# Mutating a nanobody against primosomal replication protein N

Target, primosomal replication protein N: MNRLVLAAALVERAATRFTPAGLPALDLGLKHESEVSEDGQPRKVSMEMRAVAIGAVTQGLLPLALGSACIFAGFITSTRNGRGLLFHITSVEPDARTEPIRIDSFQ

Starting nanobody, numbered sequentially along the chain: EVQLVESGGGLVQPGGSLTLSCAASGFTFSDNYMAWYRQAPGKKRELVAGISIDGKTKYMDSVKGRFTISRDNAKNSVYLQMNSLRAEDTAVYYCATLAPLLYNGILYATPALWGQGTLVTVSS

This is the structural model for those sequences.
Amino acid sequence: MNRLVLAAALVERAATRFTPAGLPALDLGLKHESEVSEDGQPRKVSMEMRAVAIGAVTQGLLPLALGSACIFAGFITSTRNGRGLLFHITSVEPDARTEPIRIDSFQ
Amino acid sequence: EVQLVESGGGLVQPGGSLTLSCAASGFTFSDNYMAWYRQAPGKKRELVAGISIDGKTKYMDSVKGRFTISRDNAKNSVYLQMNSLRAEDTAVYYCATLAPLLYNGILYATPALWGQGTLVTVSS
């Protein structure tokens, strides 16, 4: 199993590029901040994560404003040079903890 | 530089009123849904009210009838009029932009850009 689910803000998005197979691709930067419990102790976490989205998932990411808080899900690979991690995003959803509003609920 | 700056917070007695303002710069304000959130000590940040680009609104149940969100696109500003204030309204209030996110065929407005916050204290 290789699956990552990360609550993060979208902080960088490069211009659309295309894979050799012709699929749209977006290179992304994510910022994660949280407080978690580790062995009963609170820990603050702050990190940036490099990510990529390829294919149909790019459609929801293109209109997304920088700073938007979302839940990103996908899998992890090594970077090309083998010295880091790359998060391949396969789905994006609202982060319920930010209480997103259904647009059709505005009156 | 993209910026949201809140103002108007302060100390007020229960039953009193306060108007919060949020001045926006560095982006096209009229194209953005806006919202007010608040965070009381030791609690999660929660939505208070939101306003669409054409002035439609959404309120949390506990503030309906007491709070009014409004916007002035000519001044790049969003406001929160708070009436009949209670001790439970004590919090840091944050202005935010809301960005669209499509999920399972439903379009959501989710926070994106945040201000630094303004403190409202309701106390005798």
């Amino acid at each position: 199993m290789n699956r990552l689910v990360l609550a993060a803000a979208l902080v960088e998005r490069a211009a659309t590029r295309f894979t050799p197979a012709g699929l749209p691709a977006l290179d992304l930067g994510l910022k994660h901040e949280s407080e978690v419990s580790e062995d009963g102790q609170p820990r603050k976490v702050s990190m940036e994560m490099r990510a990529v989205a390829i294919g149909a998932v790019t459609q929801g990411l293109l209109p997304l404003a920088l700073g938007s808080a979302c839940i990103f899900a996908g899998f992890i690979t090594s970077t090309r040079n083998g010295r880091g991690l790359l998060f391949h995003i396969t789905s994006v959803e609202p982060d319920a903890r930010t209480e997103p509003i259904r647009i059709d609920s505005f009156q | 530089e993209v910026q949201l700056v809140e103002s108007g917070g302060g100390l007020v007695q229960p039953g009193g009123s306060l108007t919060l303002s949020c001045a926006a710069s560095g982006f096209t304000f009229s194209d953005n849904y806006m919202a007010w959130y608040r965070q009381a000590p030791g609690k999660k940040r929660e939505l208070v009210a939101g306003i669409s680009i054409d002035g439609k609104t959404k309120y949390m149940d506990s503030v309906k009838g007491r709070f009014t969100i409004s916007r002035d696109n000519a001044k790049n500003s969003v406001y929160l009029q708070m009436n009949s204030l209670r001790a439970e309204d004590t919090a840091v209030y944050y202005c935010a932009t809301l960005a669209p996110l499509l999920y399972n065929g439903i379009l959501y407005a989710t926070p994106a850009l945040w201000g630094q916050g303004t403190l409202v204290t309701v106390s005798s």

All structures and effects described here are predictions from a structural model, plausible but not verified by measurement.

## 1. Y33A/I106V

Y33A/I106V, in CDR1 and CDR3, is predicted to be neutral. Binder Y33 lies against target I103 and F106, whereas alanine makes no lasting contact. Valine at binder position 106 meets target R102, as isoleucine does. The contacts do not explain why the pair tolerates losing the ring. The starting design is kept.

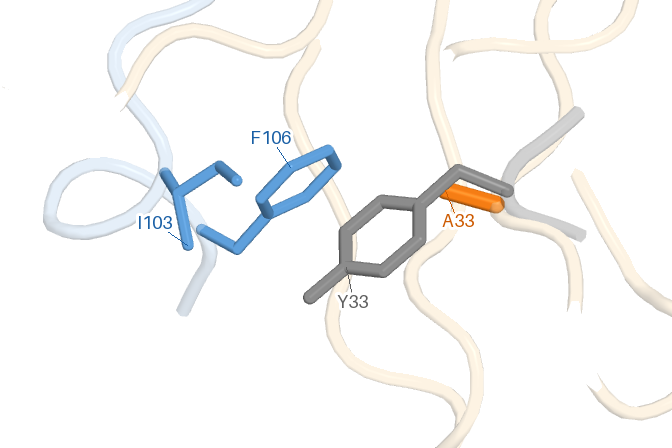
Y33A beside target I103 and F106, with the old side chain gray, the new one orange and target residues blue. In every panel, a dashed line is a polar contact in that particular model; only those that persist from model to model count as bonds in the text.

## 2. L98F

With L98F, in CDR3, predicted affinity is lower. The leucine only grazes target I101 and F106. The model cannot place the mutant reliably on the target, so there are no new contacts from which to explain the result. Leucine is retained.

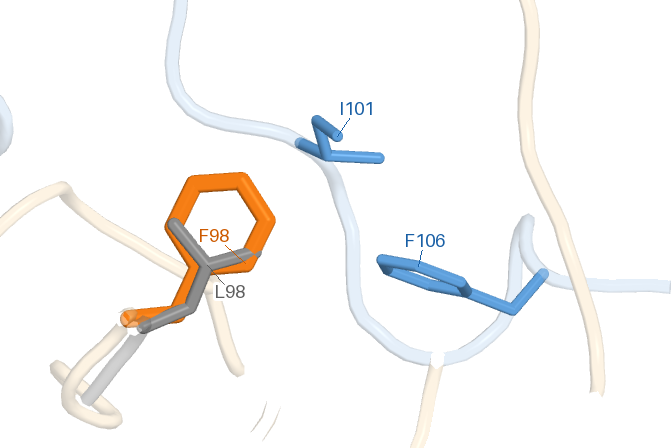
L98F with target I101 and F106.

## 3. K56N

The CDR2 mutation K56N leaves predicted affinity about the same. Lysine and asparagine both rest against target F106 and Q107, which suggests that this contact needs neither a long side chain nor a positive charge. The mutation is not carried forward.

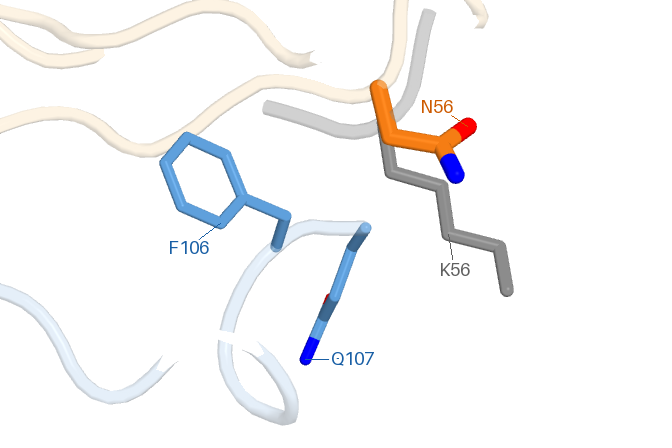
K56N beside target F106 and Q107.

## 4. K58M

K58M, also in CDR2, has a neutral predicted effect. Methionine keeps the contacts with target I101 and F106, probably because it resembles the hydrocarbon stem of lysine. Around target E99, binder Y37 gains a hydrogen bond to the backbone, binder K44 forms a salt bridge, and the like-charged binder E46 is no longer close. These changes look favorable but bring no net gain, and lysine stays.

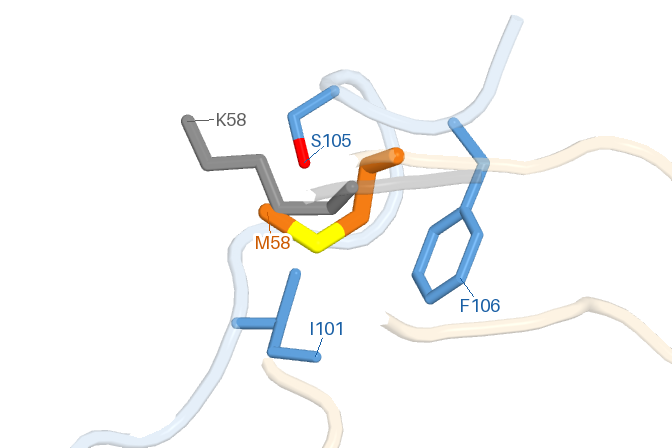
K58M with target I101, S105 and F106.

## 5. A109L

A109L, in CDR3, is predicted to stabilize the complex. Alanine forms a backbone-to-backbone hydrogen bond with target I101 and touches target I103. Leucine preserves both interactions and also reaches target F106. The likely benefit is that a longer nonpolar side chain covers more of this hydrophobic patch without disturbing the backbone pairing. This mutant becomes the best design so far.

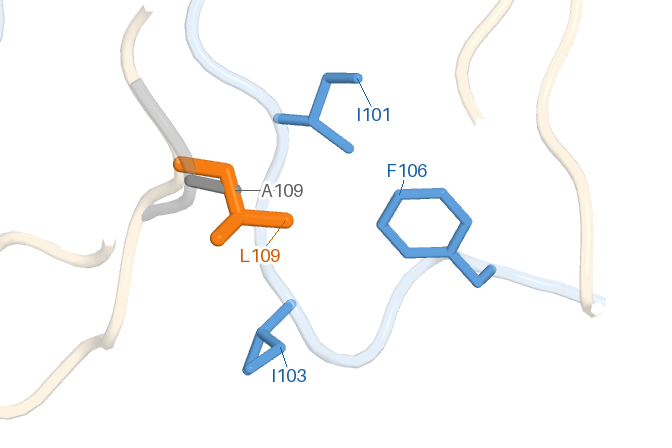
A109L with target I101, I103 and F106.

## 6. A112T

The predicted effect of A112T, in CDR3, is negative. Both residues sit against target G67 and S68. Elsewhere, binder Y37 and L47 lose their hydrogen bonds to target T98 and E99, and binder P111 leaves T98, although binder Y103 and L109 gain contact with target V92 and I101. Threonine's branch may be too bulky here, nudging the neighboring interface. The mutation is dropped.

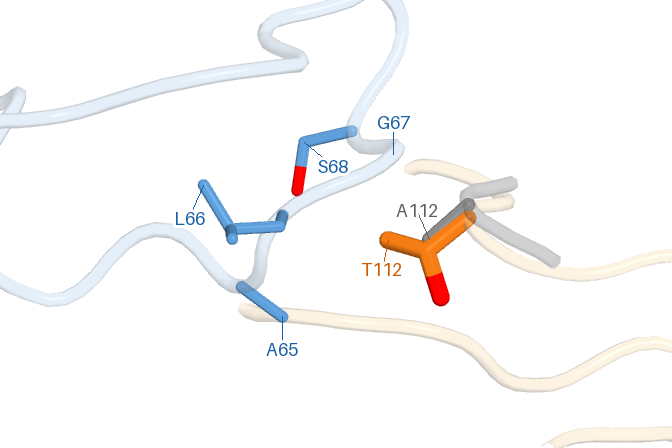
A112T beside target A65, L66, G67 and S68.

## 7. L107R/A112L

The CDR3 pair L107R/A112L is predicted to be deleterious. Arginine keeps the backbone hydrogen bond and packing with target I103, but leucine at 112 leaves target G67 and S68 and merely brushes target I71. The binder repositions, losing its Y37 and L47 hydrogen bonds and the contact of its L101 with target L64. Excess bulk at 112 would agree with A112T, though neither mutation is tested alone. Neither is kept.

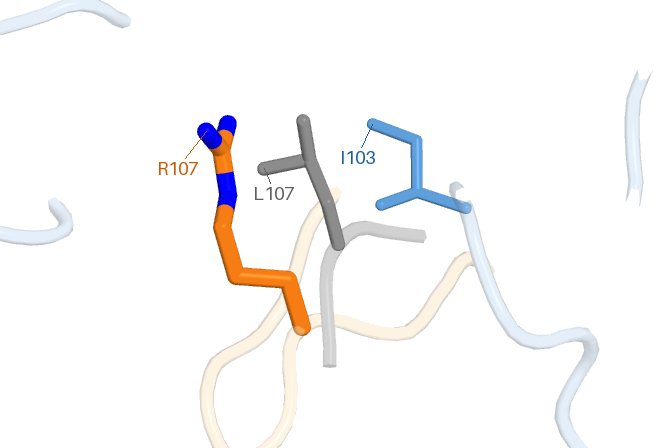
L107R beside target I103.

## 8. Y108Q

Y108Q, in CDR3, is predicted to destabilize the complex. Tyrosine spans target P94, P100 and R102, while glutamine retains only P100. Aromatic rings stack well against prolines, so this ring probably helps seat the loop. The mutant docks differently: binder T110 gains contacts with target P94 and D95, but the binder's Y37 and L47 hydrogen bonds disappear and its R45 approaches the like-charged target R97. Tyrosine stays.

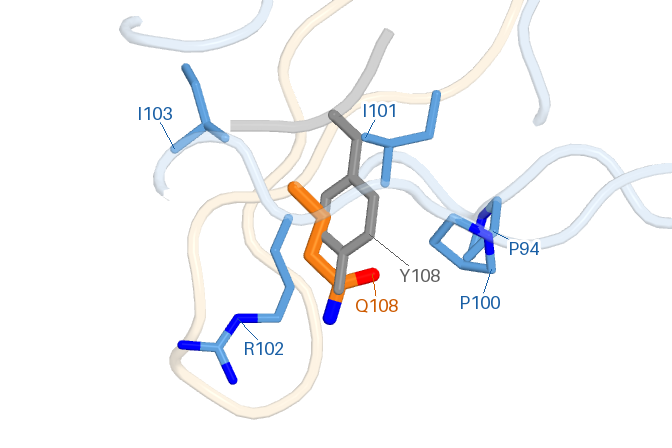
Y108Q with target P94, P100, I101, R102 and I103.

## 9. S52N

Predicted affinity is lower for the CDR2 mutant S52N. Serine and asparagine both touch target F106, and the losses appear elsewhere: binder Y37 and L47 give up their hydrogen bonds, and binder P111 separates from target T98. The larger side chain may displace this stretch of the target slightly, although the local contact does not show it. Serine is kept.

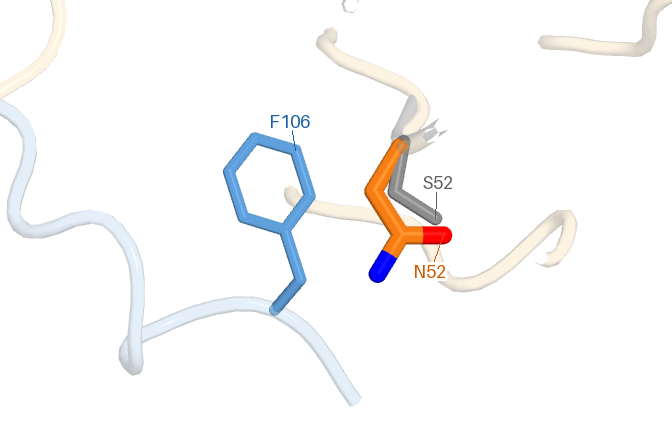
S52N beside target F106.

## 10. A112S

A112S, in CDR3, is predicted to be beneficial. Serine lies against target G67 and S68 just as alanine does, so the contacts do not explain the gain. Taken with the threonine and leucine mutants, the result suggests that this site has room for a small polar group but not for a larger, branched side chain. A112S joins A109L in the best design so far.

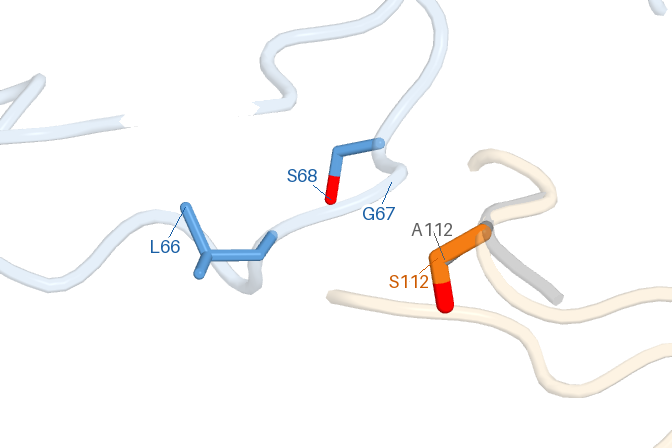
A112S with target L66, G67 and S68.

## 11. L101Y

With L101Y, in CDR3, predicted affinity is much lower. Leucine here contacts target E93 and P94, and tyrosine keeps only P94. The binder settles into a different position, gaining a hydrogen bond from its K58 to target S105 but losing those from its Y37 and L47. A long, rigid ring probably cannot fit where leucine does. The mutation is discarded.

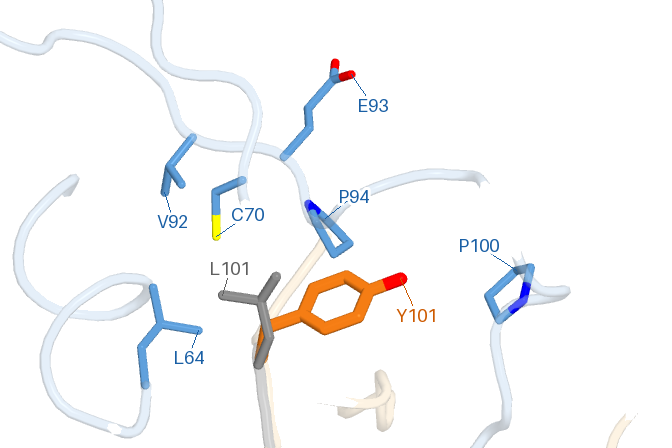
L101Y with target L64, C70, V92, E93, P94 and P100.

## 12. Y33F

Y33F, in CDR1, has a negative predicted effect. Only the hydroxyl is removed, and the ring still lies against target I103 and F106, so the contacts offer no explanation. Nor can the hydroxyl be called essential, since Y33A/I106V is predicted to be neutral in the starting design. Tyrosine remains.

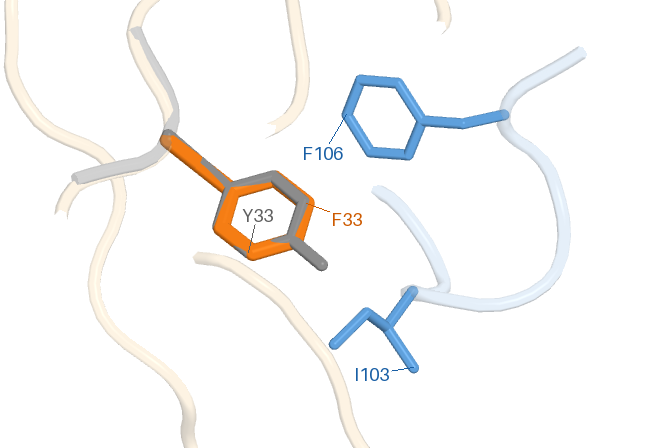
Y33F beside target I103 and F106.

## 13. D54E/T110V

D54E/T110V, in CDR2 and CDR3, is predicted to stabilize the complex. Neither acidic residue at 54 makes a persistent target contact. At 110, threonine's hydrogen bond to the backbone of target A69 gives way to valine's packing against target S68 and P94. Binder L101 also reaches target V92, while binder E46 comes near the like-charged target E99. Better nonpolar packing is a plausible cause, but the credit belongs to the pair. Both mutations enter the best design so far.

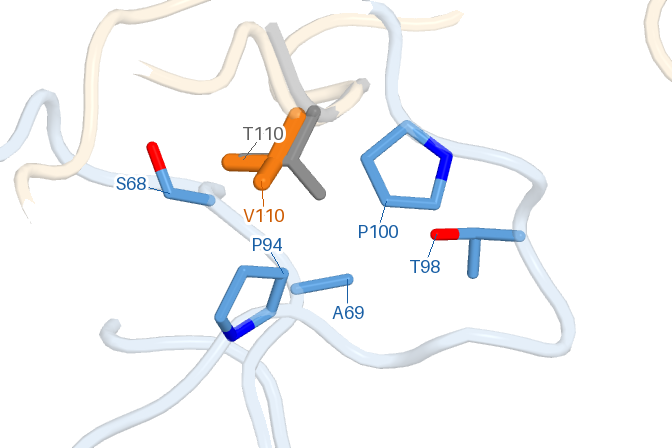
T110V with target S68, A69, P94, T98 and P100.

## 14. L101F

The CDR3 mutation L101F is predicted to be strongly deleterious. Leucine now nestles among target L64, V92, E93 and P94, whereas the mutant yields no trustworthy arrangement of the complex. Because tyrosine also fares badly here, the difficulty is probably the size and shape of the aromatic ring, with or without a hydroxyl. Leucine stays.

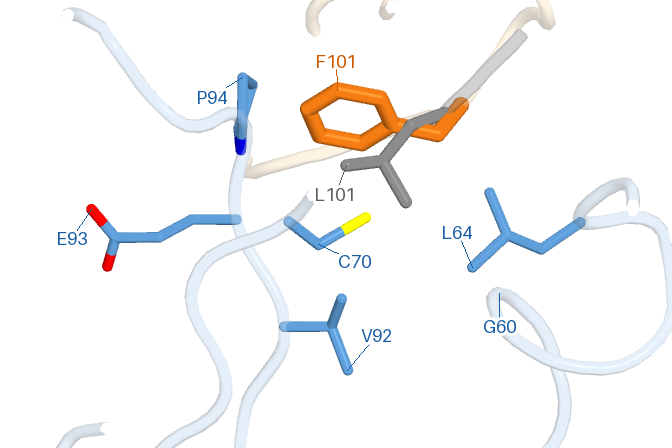
L101F, laid onto the earlier design's pose, with target G60, L64, C70, V92, E93 and P94.

## 15. I51V/L109I

Predicted affinity is much lower for I51V/L109I, in CDR2 and CDR3. Either residue at 51 only skims target F106. Isoleucine at 109 keeps the backbone hydrogen bond to target I101, but its side chain meets only target I103, where leucine covers I101, I103 and F106. Binder L47 also loses hold of target E99. Branching next to the backbone may suit this patch poorly, though I51V could contribute too. Both mutations are dropped.

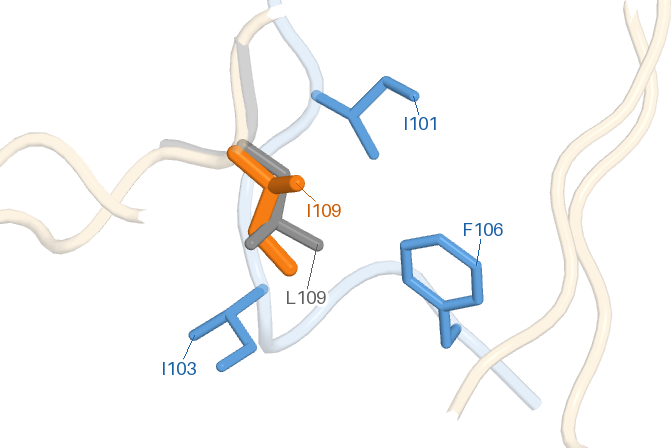
L109I with target I101, I103 and F106.

## 16. T57I

T57I, in CDR2, is predicted to be neutral. Both residues bond to target Q107 backbone to backbone, which probably explains why the side chain matters little. Binder Y37 gains a hydrogen bond to the backbone of target E99 and binder L98 gains packing against target I101, without a net benefit. Threonine is retained.

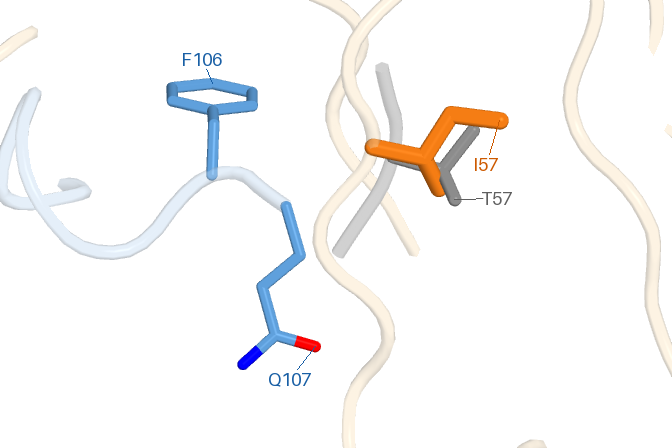
T57I beside target F106 and Q107.

## 17. P111D

P111D, in CDR3, is predicted to destabilize the complex. Aspartate preserves the backbone hydrogen bond with target A69 but loses proline's contact with target T98. The binder's Y37 and L47 hydrogen bonds vanish too, despite new contacts from its V110 and S112 to target C70 and L66. Proline likely supplies both loop rigidity and a nonpolar surface, which a charged, more flexible residue cannot replace. Proline is kept.

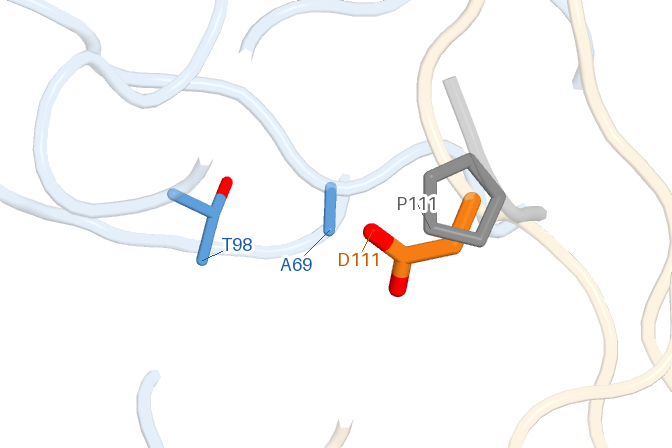
P111D with target A69 and T98.

## 18. L98F

L98F, the CDR3 mutation of mutant 2, now has a positive predicted effect. Leucine hardly reaches target I101, while phenylalanine rests against it. Binder A99 gains contact with target L64 and A65, and binder Y37 moves its hydrogen bond from the backbone of target T98 to that of E99. Binder E46 is no longer close to E99, and binder L109 gives up target I103.

The mutations accumulated since mutant 2 may let the loop accommodate the ring, though which of them matter is unresolved. L98F is carried forward.

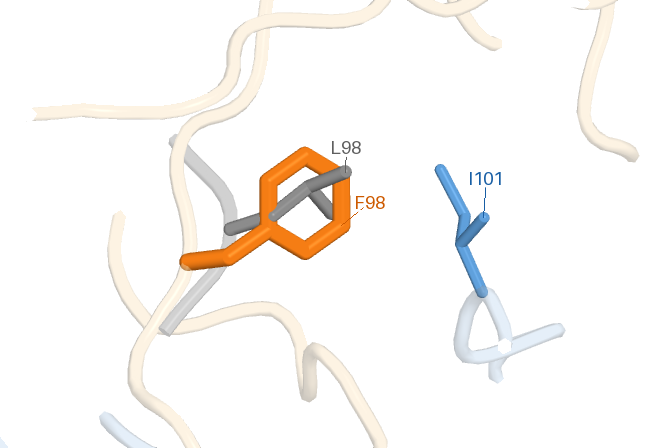
L98F beside target I101.

## The final design

The best design overall carries D54E/L98F/A109L/T110V/A112S. Its predicted affinity is much higher than that of the starting design, and its interface is modelled with confidence.

Final sequence: EVQLVESGGGLVQPGGSLTLSCAASGFTFSDNYMAWYRQAPGKKRELVAGISIEGKTKYMDSVKGRFTISRDNAKNSVYLQMNSLRAEDTAVYYCATFAPLLYNGILYLVPSLWGQGTLVTVSS

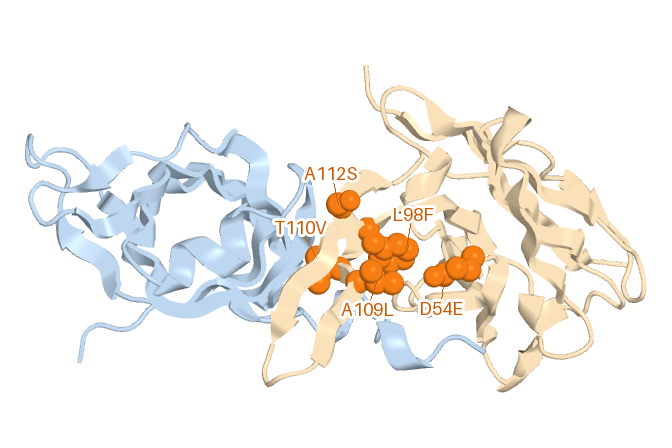
The whole final complex, with the target pale blue, the binder pale orange and side chains that differ from the start as orange spheres.

## What this target wants from a binder

The predictions favor a largely nonpolar CDR3 held by backbone pairing: binder L107, L109 and P111 bond to target I103, I101 and A69, respectively. The target's hydrophobic I101, I103 and F106 are covered by binder residues including Y33, L47, F98, L107 and L109. Leucine is the preferred side chain at 109 among those tried. Phenylalanine at 98 is favored only in the later design, so a mutation's value can depend on its background.

Around target P94, the predictions favor aliphatic leucine at binder position 101 and aromatic tyrosine at 108, with valine at 110 supported only together with D54E. Further along the loop, they favor proline at 111 and a small residue at 112, preferably serine.

Outside CDR3, the predictions prefer tyrosine to phenylalanine at binder position 33 and serine to asparagine at 52, while 56, 57 and 58 tolerate the substitutions tried. The framework hydrogen bonds from binder Y37 and L47 to target T98 or E99 appear worth preserving, since many mutants with lower predicted affinity lose them.

The predictions argue most strongly against aromatic rings at binder position 101 and against the pair I51V/L109I. They also disfavor glutamine at 108, aspartate at 111 and larger, branched side chains at 112.